# Substitutions in a minibinder against CyaY

The target was the iron-sulfur cluster assembly protein CyaY, a bacterial relative of frataxin. The site lay on one face of its beta sheet, together with neighboring loops and a short helical turn. The binder was a 90-residue helical miniprotein that met this surface through its first and third helices.

Target sequence: MEIKVFHQLADTLFDEIERDIDTFAEQFDTDIDFESHGNVITITFENNNKIIINTQEPLLQIWMATPQQGYHFENKEGNWICNRSGIPFKQLFSQSVINQIKD

Starting binder: MSEEEFLEEARKLKALFKSAREQVRYFESFSKLKNEDSLREYEEAKRLLEILAEIFDEGGLGSEREVEALMELVMKVQDRIARIVVREPR

The predicted pose of the binder on its target:
Amino acid sequence: MEIKVFHQLADTLFDEIERDIDTFAEQFDTDIDFESHGNVITITFENNNKIIINTQEPLLQIWMATPQQGYHFENKEGNWICNRSGIPFKQLFSQSVINQIKD
Amino acid sequence: MSEEEFLEEARKLKALFKSAREQVRYFESFSKLKNEDSLREYEEAKRLLEILAEIFDEGGLGSEREVEALMELVMKVQDRIARIVVREPR
């Protein structure tokens, strides 16, 4: 995969993350802080825990750190897939966000 | 294993160390760990990252498998650092 394509796919994912966070905040009537700085997203919840999502450019991966564990994703045919479990990013991300909202 | 494949993996590892140091600088720009155990673990992980970088710089890696093993250790240390930052106990 070319590095320009990786960045395009990552930018698309980062835009989706922001929209999804807005939806979660509205759906659950809660404050969720979203900060984006270059290749890193930091999401902070009311319990002060975080989820951090960043590009890992040398590996062409997306990394997500949660209080429960860290995940590494590779893009397979346009889908970000956890390279260990095979679970799509959206499922793990949604579960992790809900866990922090309900913690 | 070809020489080109080995050099490519070594370049990825070098870039990974740079990424790891940049991520640490980013975390320190906004995170202030207050728990003493968390701060100790964070500083220990940073020290381990630098030890791994010294191993790489000394040029003792002779195979793609050795480069991959060191890469896995760097990734594990990065994961540990990020997890400390996202989950600070009180």

All structures and effects described here came from computational prediction, not measurement.

## Variant 1

Changing binder serine 31 to phenylalanine was predicted to be beneficial, and this variant became the running best. The serine, in a loop after helix 1, had no stable contact, whereas the ring lay against target Thr42, Lys50 and Ile52. Binder Phe30 left the first two for target His37. A larger hydrophobic residue plausibly suited the nonpolar parts of these side chains, though the rearrangement may also have mattered.

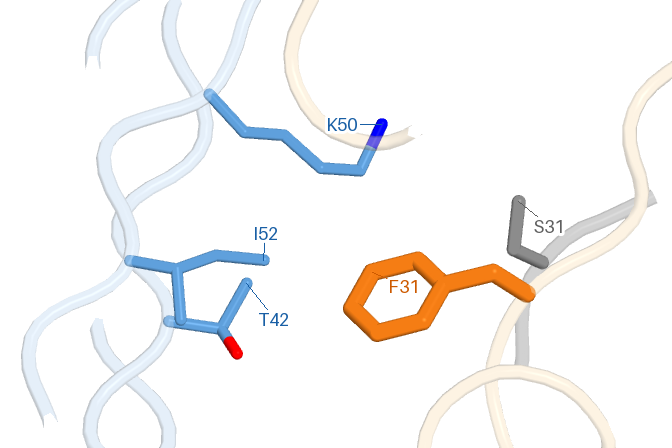
Serine 31 to phenylalanine beside target Thr42, Lys50 and Ile52, with the old side chain gray, the new one orange and target residues blue. Here and below, any dashes link polar atoms that lie close in one sampled model; the text goes by what most predictions agree on, which may be fewer bonds.

## Variant 2

Substituting alanine 15 to lysine in helix 1 was predicted to be neutral. Both residues touched target Pro58, and the added length and charge found no new partner.

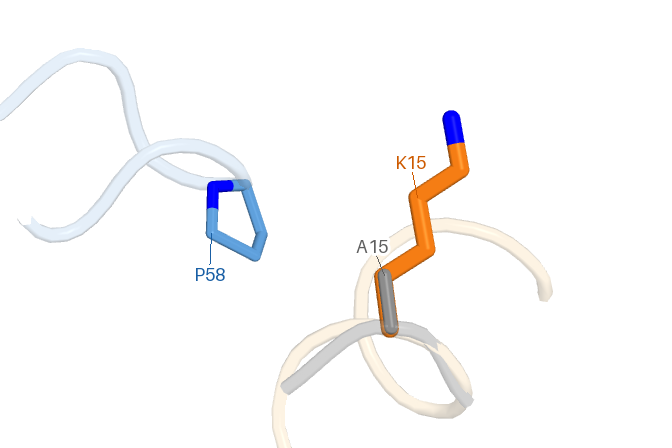
Alanine 15 to lysine near target Pro58.

## Variant 3

With leucine 16 to asparagine, tyrosine 26 to methionine and glutamate 88 to leucine, the design was expected to be a much weaker binder. In helix 1, Asn16 kept target Leu59 but lost Gln56. Met26 kept target Val40 and reached Asn54, giving up His37 and tyrosine's hydrogen bond to Thr42. In the tail, Leu88 lost target Asn48, and its backbone hydrogen bond moved from Asn49 to Lys50. No single substitution could be blamed.

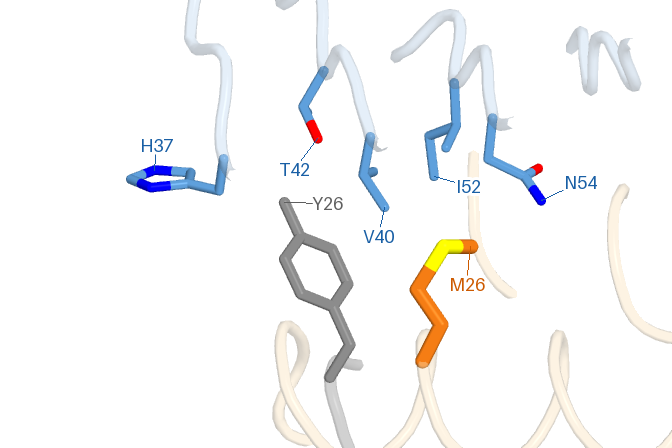
Tyrosine 26 to methionine among target His37, Val40, Thr42, Ile52 and Asn54.

## Variant 4

Phenylalanine 30 to arginine, late in helix 1, left predicted binding about the same. Packing against target His37 gave way to a salt bridge with Glu35, suggesting an even trade.

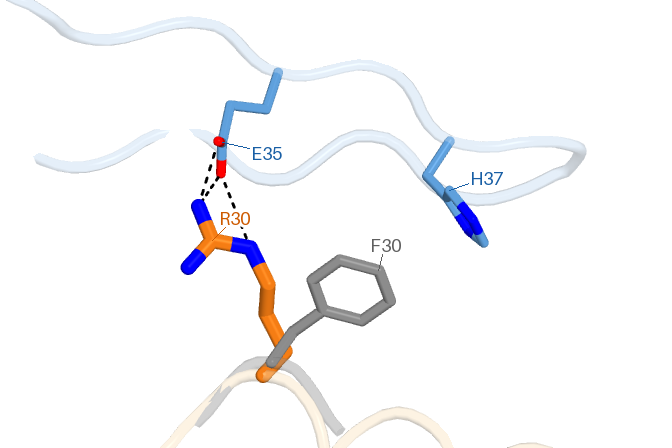
Phenylalanine 30 to arginine near target Glu35 and His37.

## Variant 5

Together, serine 19 to asparagine, tyrosine 26 to histidine and aspartate 79 to serine were predicted to be strongly deleterious. Asn19 in helix 1 still hydrogen-bonded to target Gln56, as did Ser79 in helix 3 to target His72. His26 retained target His37 and Val40 but lost the Thr42 bond. Either that loss or the removal of aspartate's charge could have contributed.

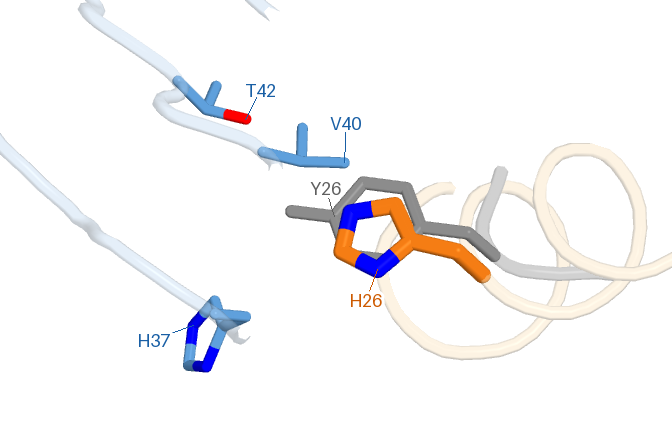
Tyrosine 26 to histidine beside target His37, Val40 and Thr42.

## Variant 6

The substitution of valine 85 to isoleucine in helix 3 was predicted to be neutral. Both side chains only grazed target Lys50 and Ile52, so the extra carbon apparently had little to cover.

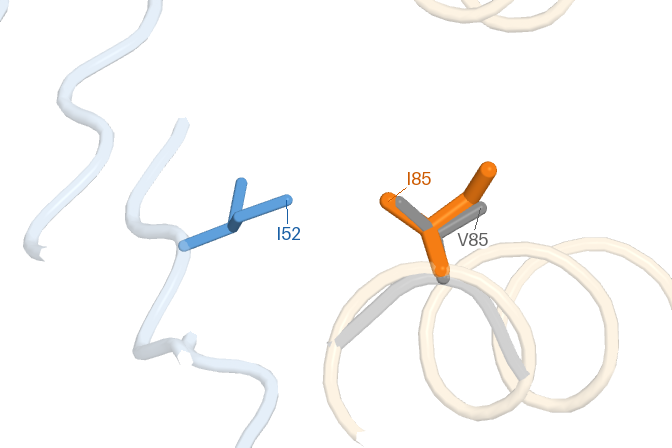
Valine 85 to isoleucine near target Ile52.

## Variant 7

A variant combining alanine 15 to phenylalanine, phenylalanine 31 to glutamine and valine 85 to isoleucine was predicted to bind far more weakly. Phe15 stayed on target Pro58, and Ile85 remained peripheral. Gln31 replaced the ring's packing on target Thr42, Lys50 and Ile52 with a hydrogen bond to Lys50. Since Ile85 alone had been neutral, bulk at 15 or polarity at 31 seemed the likelier cause.

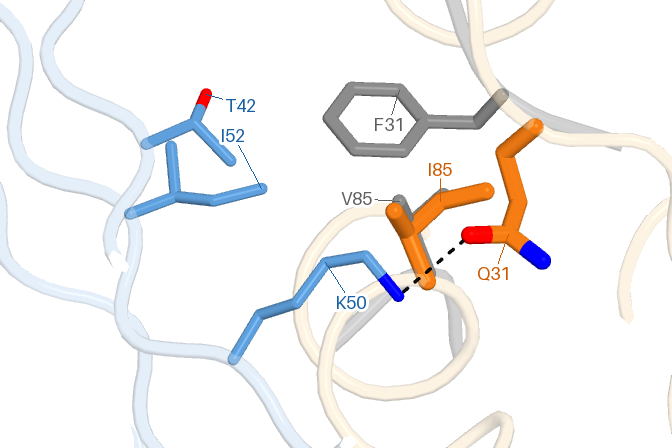
Phenylalanine 31 to glutamine and valine 85 to isoleucine around target Thr42, Lys50 and Ile52.

## Variant 8

Shortening glutamate 88 to aspartate made little difference to predicted binding. Packing on target Asn48 disappeared, while the backbone hydrogen bond to Asn49 survived. The side-chain contact therefore appeared dispensable.

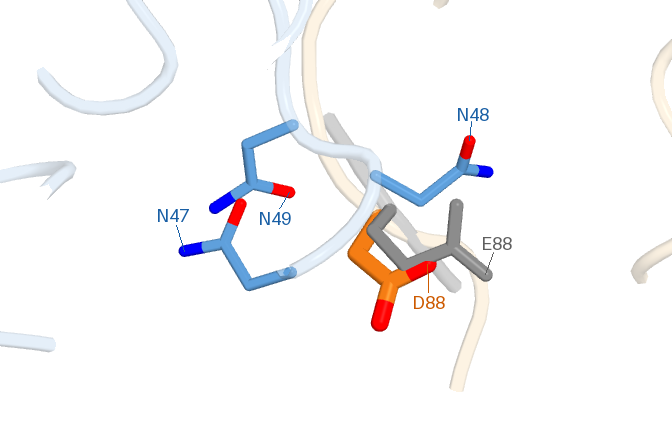
Glutamate 88 to aspartate by target Asn47, Asn48 and Asn49.

## Variant 9

Leucine 16 to valine, glutamine 78 to arginine and glutamate 88 to alanine gave what was expected to be a far weaker binder. Val16 kept target Leu59 but no longer reached Gln56. Arg78 in helix 3 lay on target Trp63 as glutamine had, and Ala88 preserved both earlier contacts. These small differences did not explain so large a drop, although the combined shift toward positive charge was a possible factor.

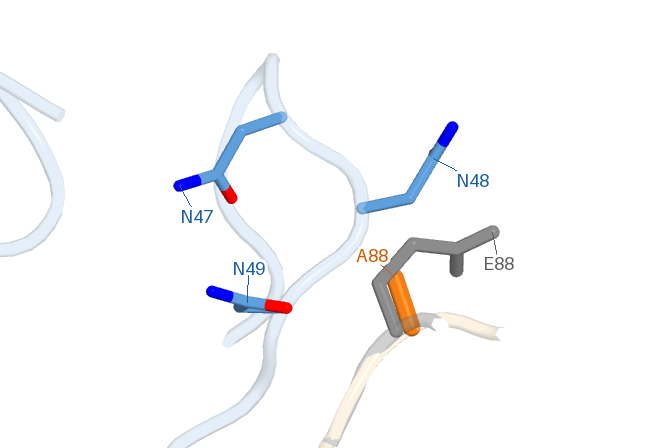
Glutamate 88 to alanine by target Asn47, Asn48 and Asn49.

## Variant 10

The design carrying serine 19 to glycine, arginine 83 to glutamate and valine 85 to isoleucine was predicted to bind more weakly. Gly19 lost the hydrogen bond to target Gln56, and glycine also tends to destabilize helices. In helix 3, Glu83 lost arginine's bonds to the backbone of target Pro67 and Gln68, which binder Arg87 took over. Ile85 settled onto target Ile52, but binder Phe31 left it, and binder Val86 lost its backbone bond to target Lys50. The individual costs could not be separated.

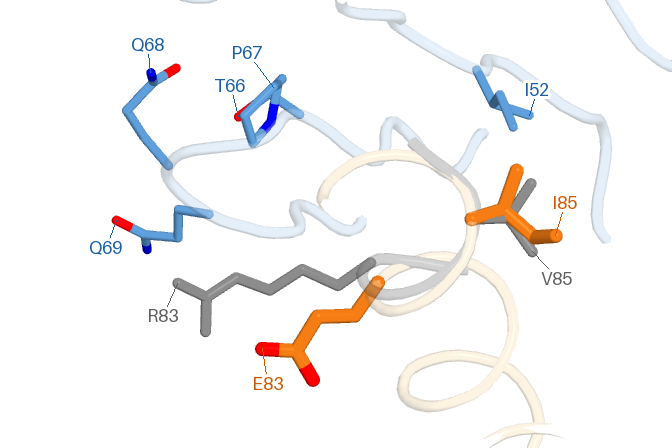
Arginine 83 to glutamate and valine 85 to isoleucine near target Ile52 and the Thr66 to Gln69 stretch.

## Variant 11

On its own, aspartate 79 to serine was predicted to be strongly deleterious. Serine still hydrogen-bonded to target His72, but a short, neutral hydroxyl was probably a poorer partner than a carboxylate. Farther along helix 3, Arg83 lost its bond to target Pro67 and Val86 its backbone bond to target Lys50. This substitution could have accounted for the drop in variant 5.

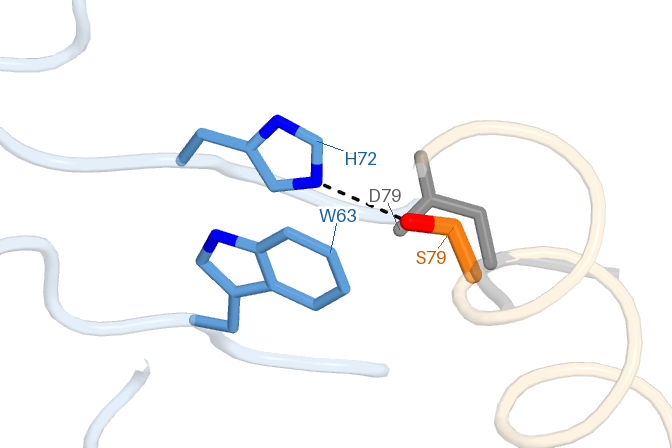
Aspartate 79 to serine beside target Trp63 and His72.

## Variant 12

Changing methionine 75 to arginine in helix 3 was expected to produce a much weaker binder. Arginine touched the same target residues, Leu59, Trp63 and His72. The likely penalty came from placing a charge in a largely hydrophobic patch that flexible, nonpolar methionine had fitted.

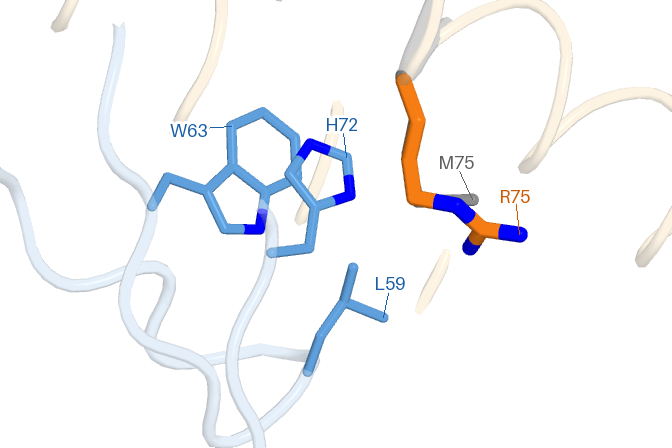
Methionine 75 to arginine against target Leu59, Trp63 and His72.

## Variant 13

Leucine 16 to methionine, glutamine 23 to phenylalanine and phenylalanine 31 to histidine were jointly predicted to be neutral. Met16 kept target Leu59 and exchanged Gln56 for Pro58. In helix 1, Gln23 had only brushed target Asn54, whereas Phe23 covered Val40, Ile52 and Asn54. His31 left target Lys50 and Ile52 but hydrogen-bonded to Glu35 and Thr42. New packing and polar bonds may have offset the losses.

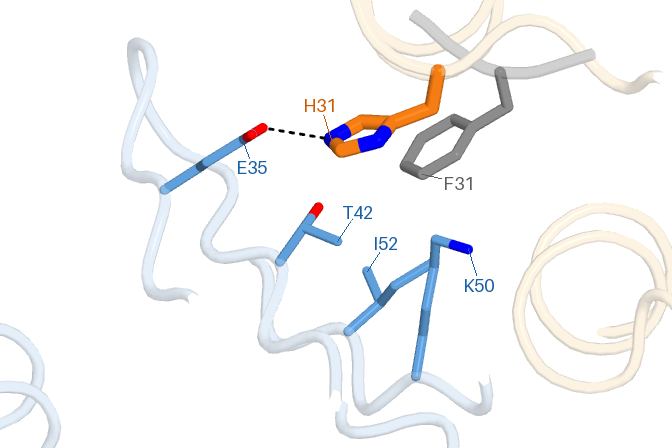
Phenylalanine 31 to histidine among target Glu35, Thr42, Lys50 and Ile52.

## Variant 14

With phenylalanine 31 to leucine, predicted binding was essentially unchanged. Leucine made no persistent target contact, and binder Phe30 moved from target His37 back to Lys50. The contacts did not explain why leucine matched phenylalanine when serine had not, but the ring was evidently not essential.

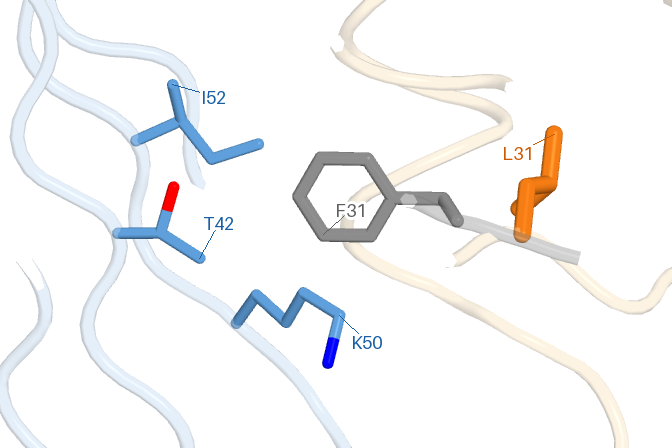
Phenylalanine 31 to leucine near target Thr42, Lys50 and Ile52.

## Variant 15

Combining alanine 15 to phenylalanine, serine 19 to asparagine and methionine 75 to leucine was predicted to be highly deleterious. Phe15 remained on target Pro58, while Asn19 lost the hydrogen bond to target Gln56. Branched Leu75 retained target Leu59 and Trp63 but not His72. Phe15 and Asn19 had each appeared in an earlier weak variant, but none of the three was tested alone.

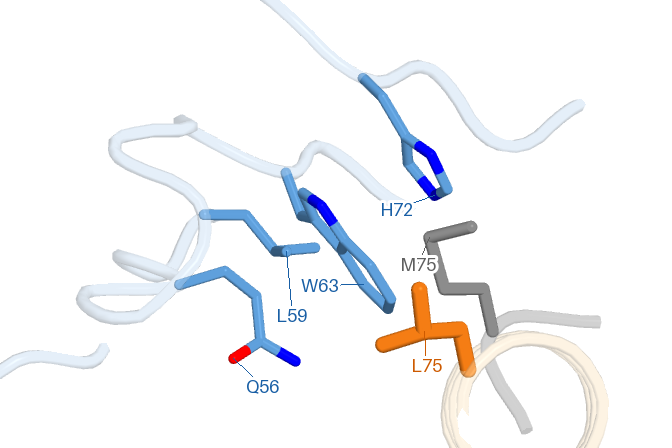
Methionine 75 to leucine among target Gln56, Leu59, Trp63 and His72.

## Variant 16

After alanine 15 to tyrosine, methionine 75 to tyrosine and aspartate 79 to glutamine, the design was predicted to bind far more weakly. The complex could not be modelled reliably, leaving the new contacts unknown. Crowding near target Pro58 or Trp63, and loss of the carboxylate facing His72, were plausible causes.

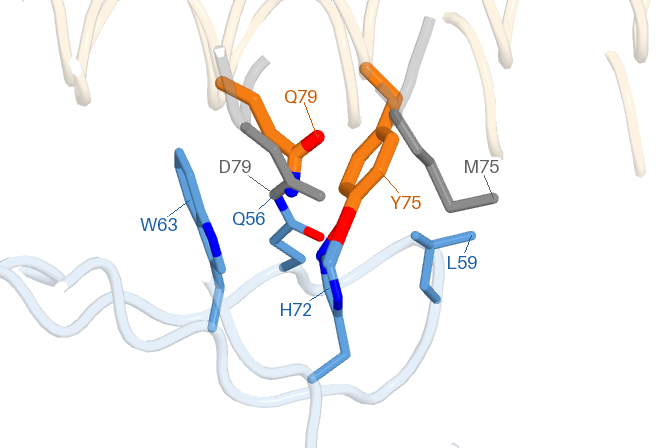
Methionine 75 to tyrosine and aspartate 79 to glutamine near target Gln56, Leu59, Trp63 and His72.

## Variant 17

Lysine 12 to phenylalanine, tyrosine 26 to threonine and valine 86 to leucine were expected to yield a much weaker binder. Again, no trustworthy binding arrangement emerged. Lys12 in helix 1 had touched target Leu59, and Tyr26 had spanned His37, Val40 and Thr42. Val86 in helix 3 had nestled among target Lys50, Ile52, Ala65, Thr66 and Pro67. Leucine may have overfilled that space, though the other substitutions remained suspects.

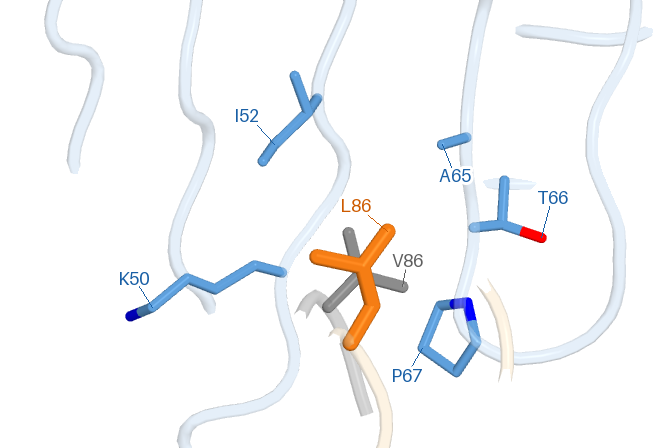
Valine 86 to leucine among target Lys50, Ile52, Ala65, Thr66 and Pro67.

## Variant 18

With lysine 12 to isoleucine, tyrosine 26 to histidine and arginine 83 to methionine, the design was predicted to bind more tightly and became the running best. Position 12 moved from target Leu59 to Pro58, and His26 kept only Val40. Met83 packed on target Ala65 and Gln69 in place of arginine's hydrogen bonds, while binder Arg87 bonded to the Pro67 backbone. Binder Val85 gained target Ile52, although Val86 lost Pro67 and its backbone bond to Lys50. Nonpolar packing at both ends of the site may have outweighed the losses, but no substitution was isolated.

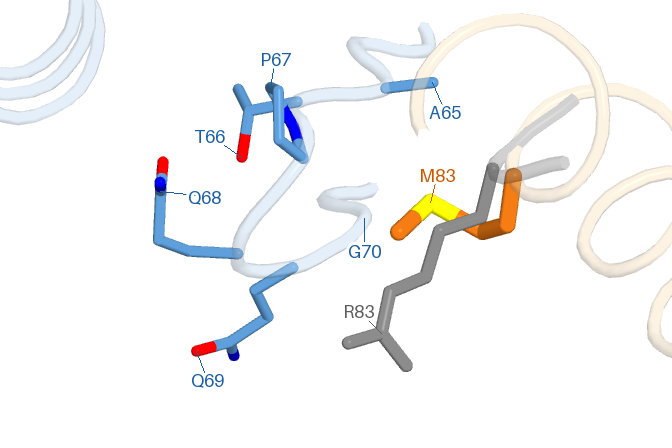
Arginine 83 to methionine along target Ala65 to Gly70.

## The resulting design

Variant 18 was the best overall. It carried Ile12, His26, Phe31 and Met83, had a confidently modelled interface, and was expected to be a stronger binder than the starting design.

Final binder: MSEEEFLEEARILKALFKSAREQVRHFESFFKLKNEDSLREYEEAKRLLEILAEIFDEGGLGSEREVEALMELVMKVQDRIAMIVVREPR

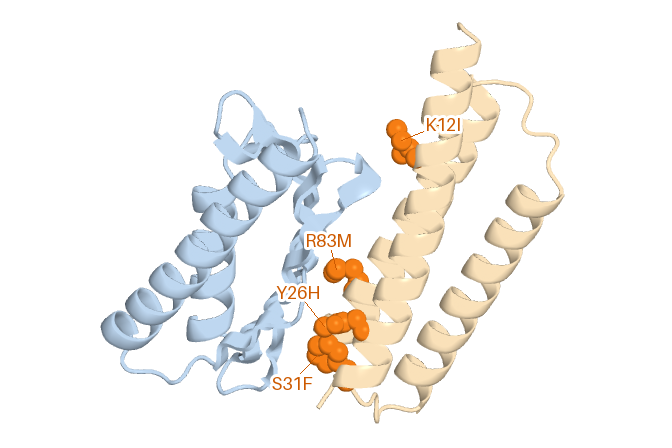
The final complex, with the target pale blue, the binder pale orange and side chains that differ from the start as orange spheres.

## What the predictions favored

The clearest preferences lay in binder helix 3: flexible, nonpolar methionine at 75 against target Leu59 and Trp63, and aspartate at 79 facing His72. Arginine at 75 and serine at 79 were the substitutions to avoid, each costly even with its local contacts intact. At binder position 31, near target Thr42, Lys50 and Ile52, the predictions favored phenylalanine or leucine over serine.

Evidence from combined substitutions was less certain. It supported nonpolar binder residues at 12 and 16 around target Pro58 and Leu59, serine at 19 for Gln56, and compact valine at 86 by Ile52 and Ala65. It also supported methionine at 83, with binder Arg87 bonding to the target's Pro67 loop. Aromatic residues at binder position 15 appeared only in much weaker predicted binders, whereas positions 30, 85 and 88 each tolerated a substitution without gain.